The target was a hemerythrin-like protein from Naegleria gruberi.

Target sequence: MATTIPSPFNWDSSFCVGNNELNEQHKKLFALINALDANRSSASALKELLDFVVMHFKAEEDLFAKVNFSDSTSHKETHDKFVQDALGLKTVGDAEIQFIKQWLVNHIKGSDMKYKGVL

Starting minibinder sequence: QSALARIEERAKTGDPAFLQLQFFAVIRTAITLYKAFREAKAKGRKVDAREVYEKVRRLIEREARKNGYKEEDTELFLELAREEIERQVRLNN

A model of the two together, with the target as the first chain:
């Protein structure tokens, strides 16, 4: 089930996961995706986005371990799924930007909301 | 001039082959680092930058042979990968 991609592509309070640090990381993911979309040929924009995505995954996974989050395994599997799907991408075009945007909003609203009140 | 700056300049030409190699190299570097950090944490170890680089180098070189990418372009992305891996290990190890 696809969550509506906001237009313009910005974080809003409907994406709040109840953890200030993780909310700020999500806001930065929105900004980095917009930066890549604004300069699709940029190695720097792509690198910065991907570096931050993996840092963000690590930050969530570390918190899961710290609090023994019950859904940790399933959540990590969504990170693995993104990683596997990203390996299949070959360019930064309309479809790829749509994929990344759709993935982020689905992940926050679906998977990340499960840790609301726990992290 | 850094590898990233040289790559950015070359990417402006819009050469599809260069951009395809760019996407491949940047994605593989990030993902290989991610998996290395996750594995190292699970084992109580530190990430070995040389080991990660060798994995990424083999992936990039194999892709370059498969697709016939220019040797000089491949060398640029190997340099970018090495710089990025060293930076990430320094920051996160």
């Amino acid at each position: 089930m696809a969550t509506t991609i906001p237009s313009p592509f910005n974080w809003d309070s409907s994406f709040c996961v109840g953890n200030n640090e993780l909310n700020e990381q999500h806001k930065k993911l929105f900004a980095l995706i917009n930066a890549l979309d604004a300069n699709r040929s940029s190695a720097s924009a792509l690198k910065e986005l991907l570096d931050f995505v993996v840092m963000h995954f690590k930050a969530e996974e570390d918190l899961f371990a710290k609090v023994n989050f019950s859904d940790s395994t399933s959540h990590k599997e969504t990170h693995d799924k993104f990683v596997q799907d990203a390996l299949g991408l070959k360019t930064v075009g309309d479809a790829e930007i749509q994929f990344i945007k759709q993935w982020l909003v689905n992940h926050i609203k679906g998977s990340d909301m499960k840790y609301k009140g726990v992290l | 001039q850094s590898a990233l700056a040289r790559i950015e300049e070359r990417a402006k030409t819009g050469d599809p082959a260069f951009l395809q190699l760019q996407f491949f190299a940047v994605i593989r570097t990030a993902i290989t680092l991610y998996k290395a950090f996750r594995e190292a944490k699970a084992k109580g170890r530190k990430v070995d930058a040389r080991e990660v680089y060798e994995k990424v180098r083999r992936l990039i070189e194999r892709e370059a042979r498969k697709n016939g990418y220019k040797e000089e372009d491949t060398e640029l992305f190997l340099e970018l990968a090495r710089e990025e891996i060293e930076r990430q290990v320094r920051l996160n190890n």

All structures and binding changes reported here were computed, not measured.

With L4M/Q20D/Q22M/I27M, predicted binding came out weaker than for the starting design, which remained the incumbent. Binder M4 and M27 extended their reach to target K47 and A86, respectively, while position 20 still only grazed target K90. Binder M22 lost the hydrogen bond that Q22 had made to the backbone of target S41. The added contacts brought no net benefit, but no single edit could be blamed.

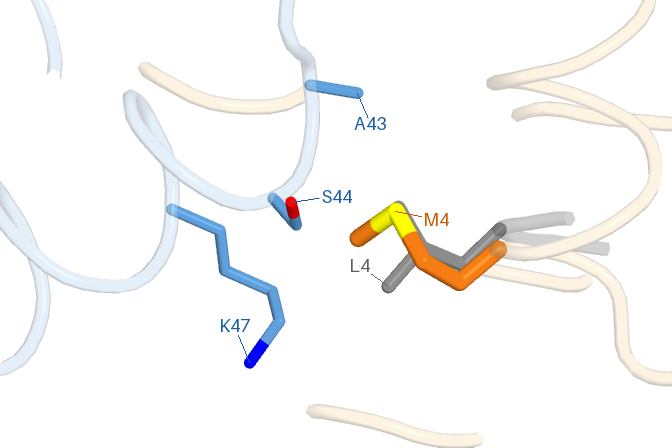
L4M beside target A43, S44 and K47, with the old side chain in gray, the new one in orange and target residues in blue. In every panel, a dashed line is a polar contact in that particular model; the description keeps to bonds found in a majority of the models.

When A30T was made, the binder was predicted to bind slightly worse. Alanine had only brushed target L50 and V54, whereas threonine rested against both and hydrogen-bonded to target D51. The low helix propensity of threonine may have offset these gains, as may a new approach of binder K41 to the like-charged target K58.

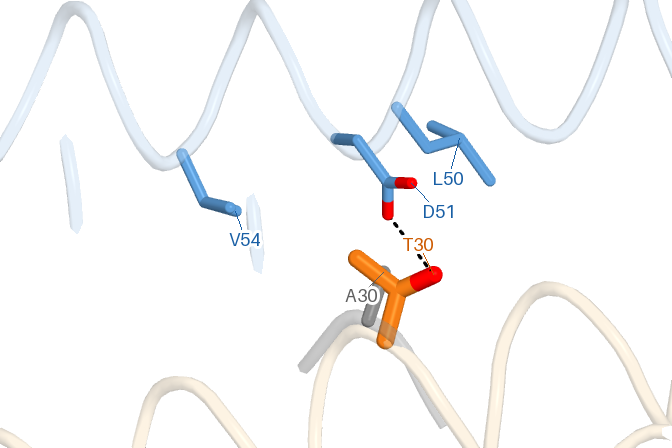
A30T with target L50, D51 and V54.

F23H/R28M/R38K rendered the binder less potent than the incumbent in the model. Binder H23 hydrogen-bonded to the backbone of target K90 but gave up the phenylalanine's contact with target L89. Binder M28 lost the arginine's bond to the backbone of target L87. Binder K38 preserved the salt bridges to target E61 and D80, although binder Y34 no longer bonded to E61. A polar ring among hydrophobic residues was one possible, unisolated cause.

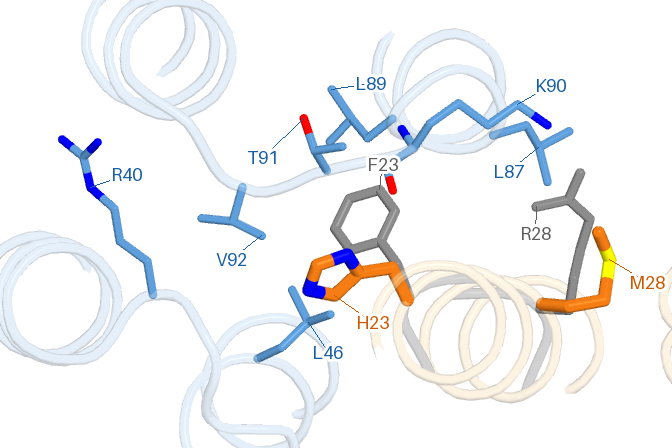
F23H and R28M with target L46, L87 and L89 through V92.

R10L/I27M/K41E/E84R probably left the binder holding the target far less tightly. The model could not place it reliably, so the new contacts were unknown. In the incumbent, binder K41 had formed a salt bridge with target D62, and binder E84 with target K47. Reversing both charges plausibly turned attraction into repulsion, though the other edits may have contributed.

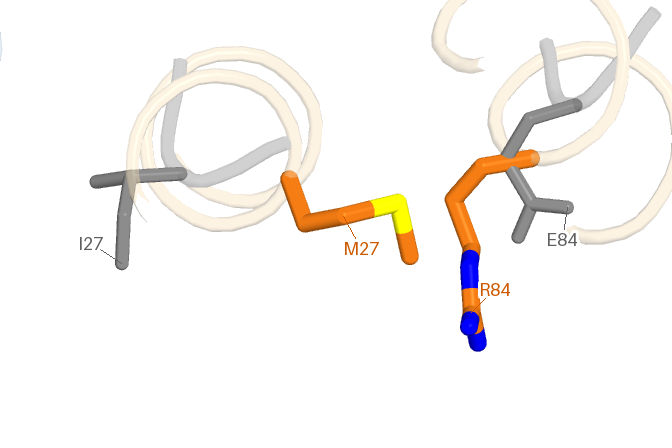
E84R and I27M, with the old binder laid onto the new pose and no target residue near enough to draw.

After V26W, the binder was expected to bind far more loosely. Tryptophan retained the valine's contacts with target L46 and K47 and added a hydrogen bond to the backbone of target A43, so the contacts did not explain the loss. The indole may have been too bulky to sit against this target helix without strain.

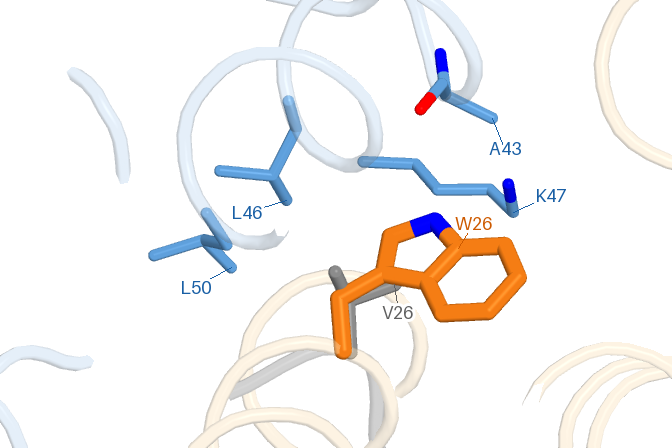
V26W with target A43, L46, K47 and L50.

The A17E/R28M/E75N variant's predicted affinity was roughly maintained, and the starting design stayed the incumbent. Binder positions 17 and 75 had no lasting contact with the target before or after. Binder M28 still lay against target L87 without the arginine's backbone hydrogen bond, suggesting that this bond was dispensable.

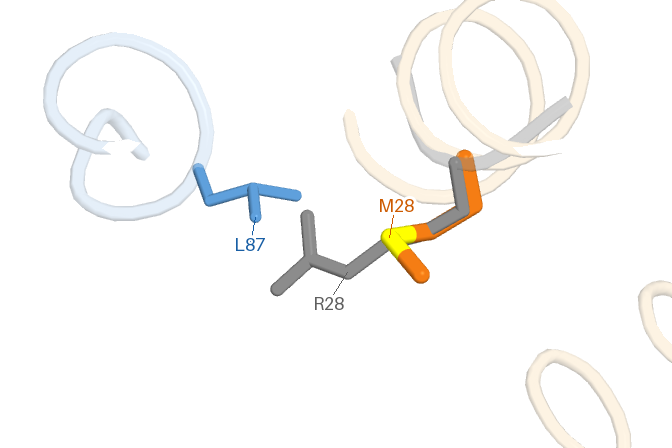
R28M with target L87.

With F23V, computed binding came out stronger, and this design became the incumbent. On binder helix 2, valine kept contact with target loop residues L89, K90 and T91 but no longer reached target L46 or V92. Binder I27, one turn along, gained contacts with target A86 and L89. Removing the large ring may have let the helix settle more snugly beside the loop.

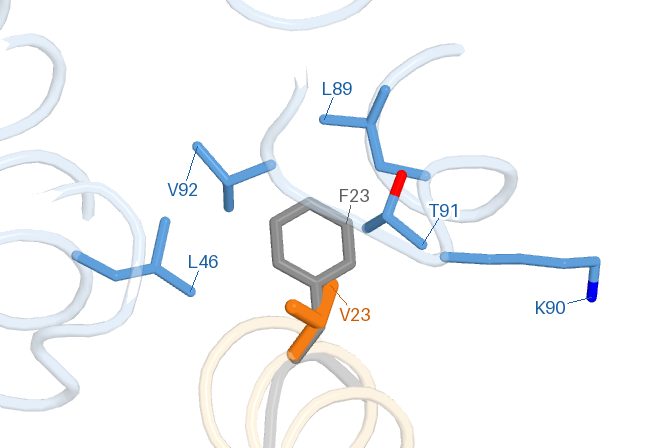
F23V with target L46 and L89 through V92.

When I31V was made on this new incumbent, the binder was predicted to bind about equally well, and the edit was not kept. Valine met target V83 and L87 as isoleucine had, so the extra carbon appeared to add little at this hydrophobic patch.

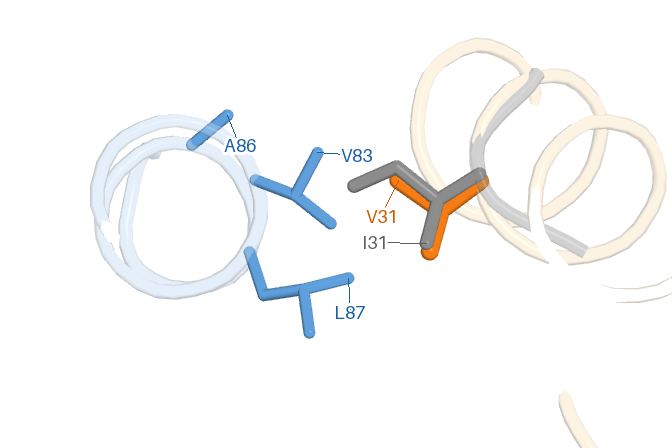
I31V with target V83, A86 and L87.

I27W/R28Y/I31L/K35F rendered the modelled binder far less potent than the incumbent. Binder W27 reached target L46 and hydrogen-bonded to the backbone of target A86, binder F35 leaned on target V83, and binder L31 kept the old contacts. However, binder Y28 lost the backbone bond to target L87, binder V23 lost touch with target L89, and binder Y34 switched its hydrogen bond from target E61 to D80. Together, the new aromatic rings may have crowded this face of helix 2.

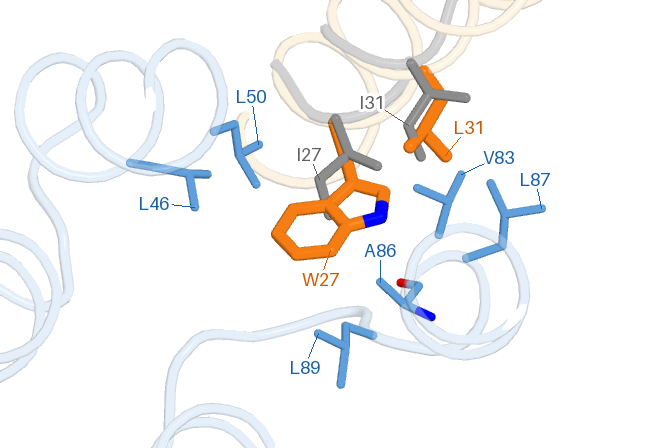
I27W and I31L with target L46, L50, V83, A86, L87 and L89.

A11S/V23I/I31V/K35R left predicted binding slightly tighter, and all four edits were carried forward. Binder I23 regained target V92 without an aromatic ring. Binder R35 hydrogen-bonded to target Q84, whereas lysine had only skimmed target V83. Binder S11 stayed at the edge of the interface, and V31 kept the same partners. The edits at 23 and 35 were thus plausible contributors, though neither was isolated.

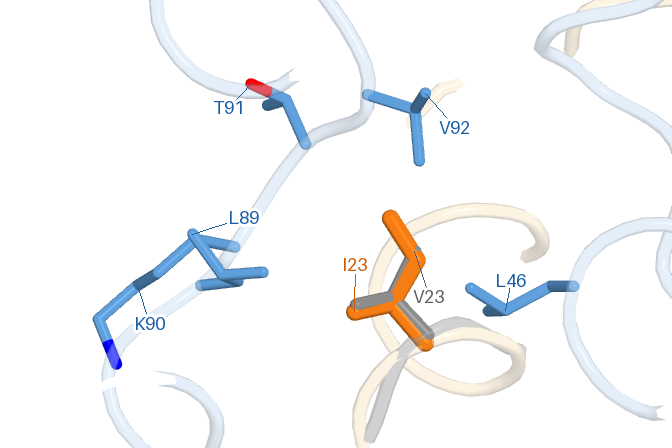
V23I with target L46 and L89 through V92.

After S11T/I27V/V31I/R35N, the binder was expected to bind much as before, and the incumbent stood. The pose nevertheless moved. Binder V27 kept target L50 but lost A86, L87 and L89, binder I31 turned to target V54, and binder N35 bonded to target K58. Binder L4 also left target A43 and S44. New contacts, from binder T11 to target S41 and from binder P16 and L19 to target K90, may have compensated.

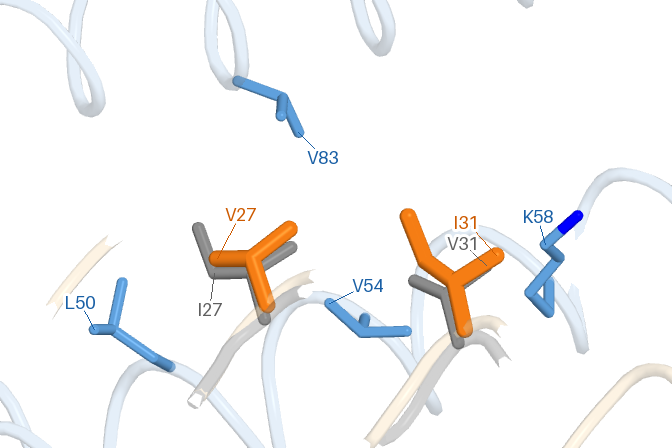
I27V and V31I with target L50, V54, K58 and V83, the old binder laid onto the new pose.

The Q20E/Q22M/R38Y/Q88H variant's computed affinity was about unchanged, and it was not adopted. Binder Y38 stayed against target K76 but gave up the salt bridges to target E61 and D80, and binder M22 lost the backbone bond to target S41. Binder H88 gained a hydrogen bond to target D51, while binder E20 remained marginal. That new bond, and the removal of a positive charge beside target K76, may have balanced the losses.

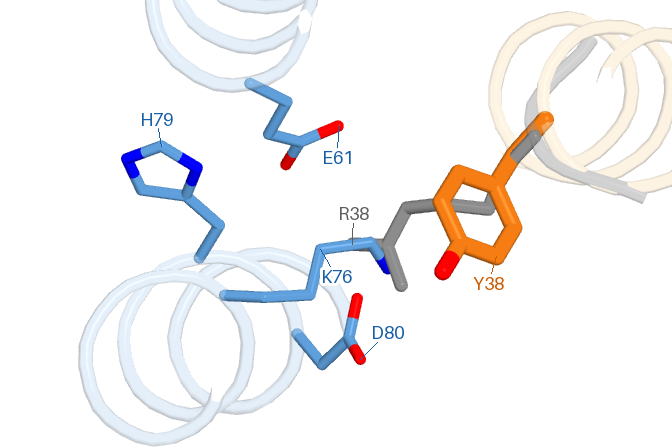
R38Y with target E61, K76, H79 and D80.

With V26I/A30H/N92L, predicted binding came out stronger, making this design the incumbent. Binder I26 added target A43 to the valine's contacts. Binder H30 spread from target L50 to K47 and V54 and hydrogen-bonded to target D51. On helix 4, binder L92 met target M55 and K58, where asparagine had made no stable contact. The edits appeared to cover more of one target helix, but their shares could not be separated. A bond to target D51 had not been enough to help in A30T.

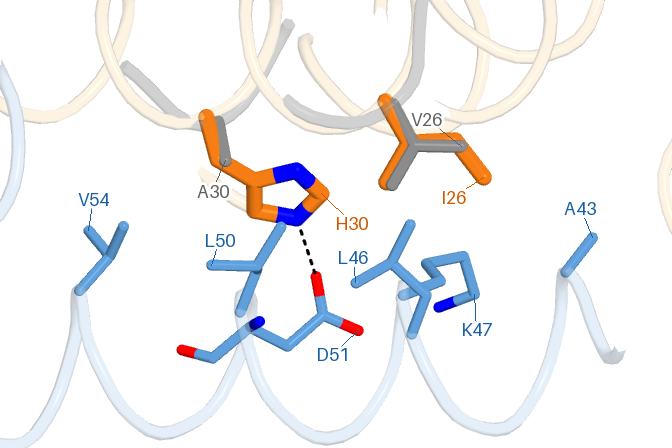
V26I and A30H with target A43, L46, K47, L50, D51 and V54.

When S11A/Q22I/I23V/R50E was made, the binder was predicted to bind about as well as the incumbent, which was retained. Binder I22 kept target A43 but lost the backbone bond to target S41, and binder V23 released target V92. Binder position 11 remained peripheral, and position 50 made no persistent contact. These losses were apparently minor, or were offset by gains such as binder Q88 settling against target D51.

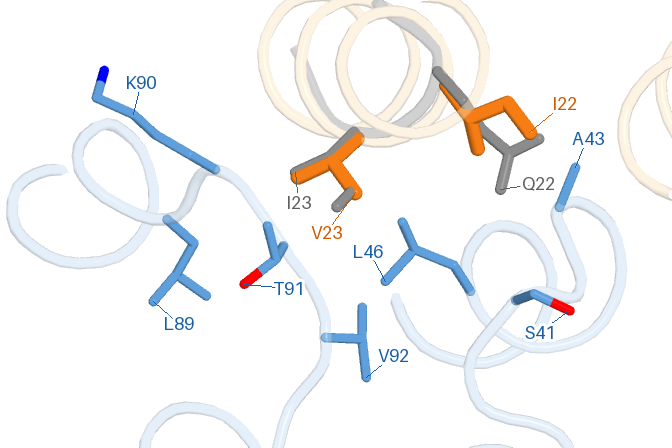
I23V and Q22I with target S41, A43, L46 and L89 through V92.

R28F rendered the binder far less potent than the incumbent in the prediction. Arginine had lain against target L87, which phenylalanine scarcely reached. The pose changed, and binder L4 lost target A43, S44 and K47. Since methionine had been tolerated here in one design, the position seemed to need a flexible chain rather than a charge, and a rigid ring may have displaced the binder.

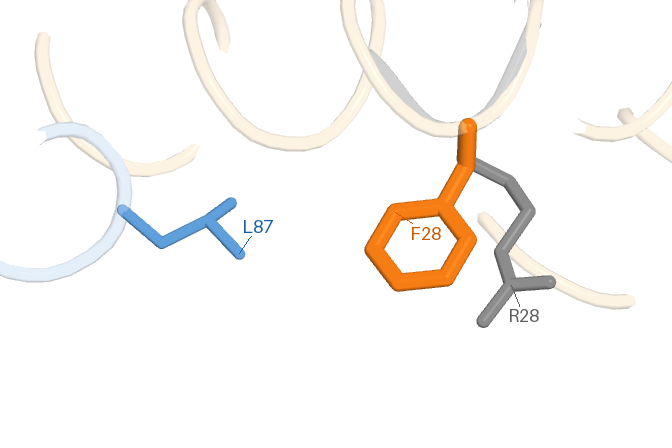
R28F with target L87, the old binder laid onto the new pose.

The best design overall carried A11S/F23I/V26I/A30H/I31V/K35R/N92L and was predicted to bind far better than the start.

Final sequence: QSALARIEERSKTGDPAFLQLQIFAIIRTHVTLYRAFREAKAKGRKVDAREVYEKVRRLIEREARKNGYKEEDTELFLELAREEIERQVRLLN

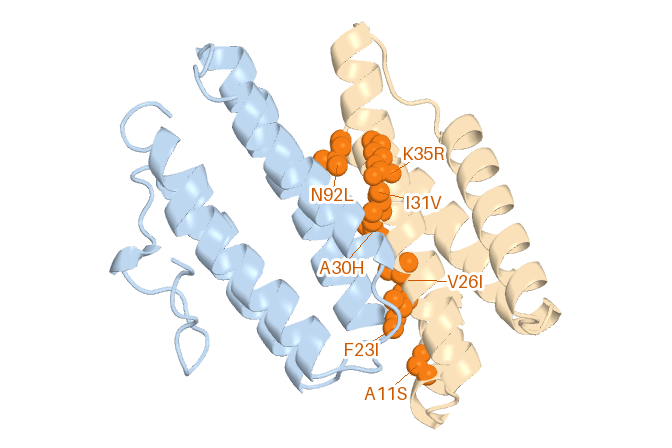
The final complex, with the target in pale blue, the binder in pale orange and side chains that differ from the start as orange spheres.

Overall, the predictions favored medium-sized aliphatic side chains along binder helix 2: valine or isoleucine at 23 against the target loop around L89, isoleucine at 26 against target L46 and K47, isoleucine at 27 between target L50 and A86, and valine or isoleucine at 31 against target V83 and L87. They also favored a long, flexible residue at binder position 28. Binder H30 near target D51, R35 near target Q84 and L92 near target M55 were supported only as parts of combined edits, as was I26.

Around this core, the favored design kept binder L4 and E8 near target A43 and S44, and binder Y34 at target F57 and E61. It paired binder K41 with target D62, binder E84 with target K47, and binder R38 with target E61 and D80, although R38 was replaceable in one combination. The predictions disfavored large aromatic rings at binder positions 23, 26 and 28. On the weaker evidence of combined edits, they also argued against methionine or tryptophan at 27 and charge reversals at 41 and 84.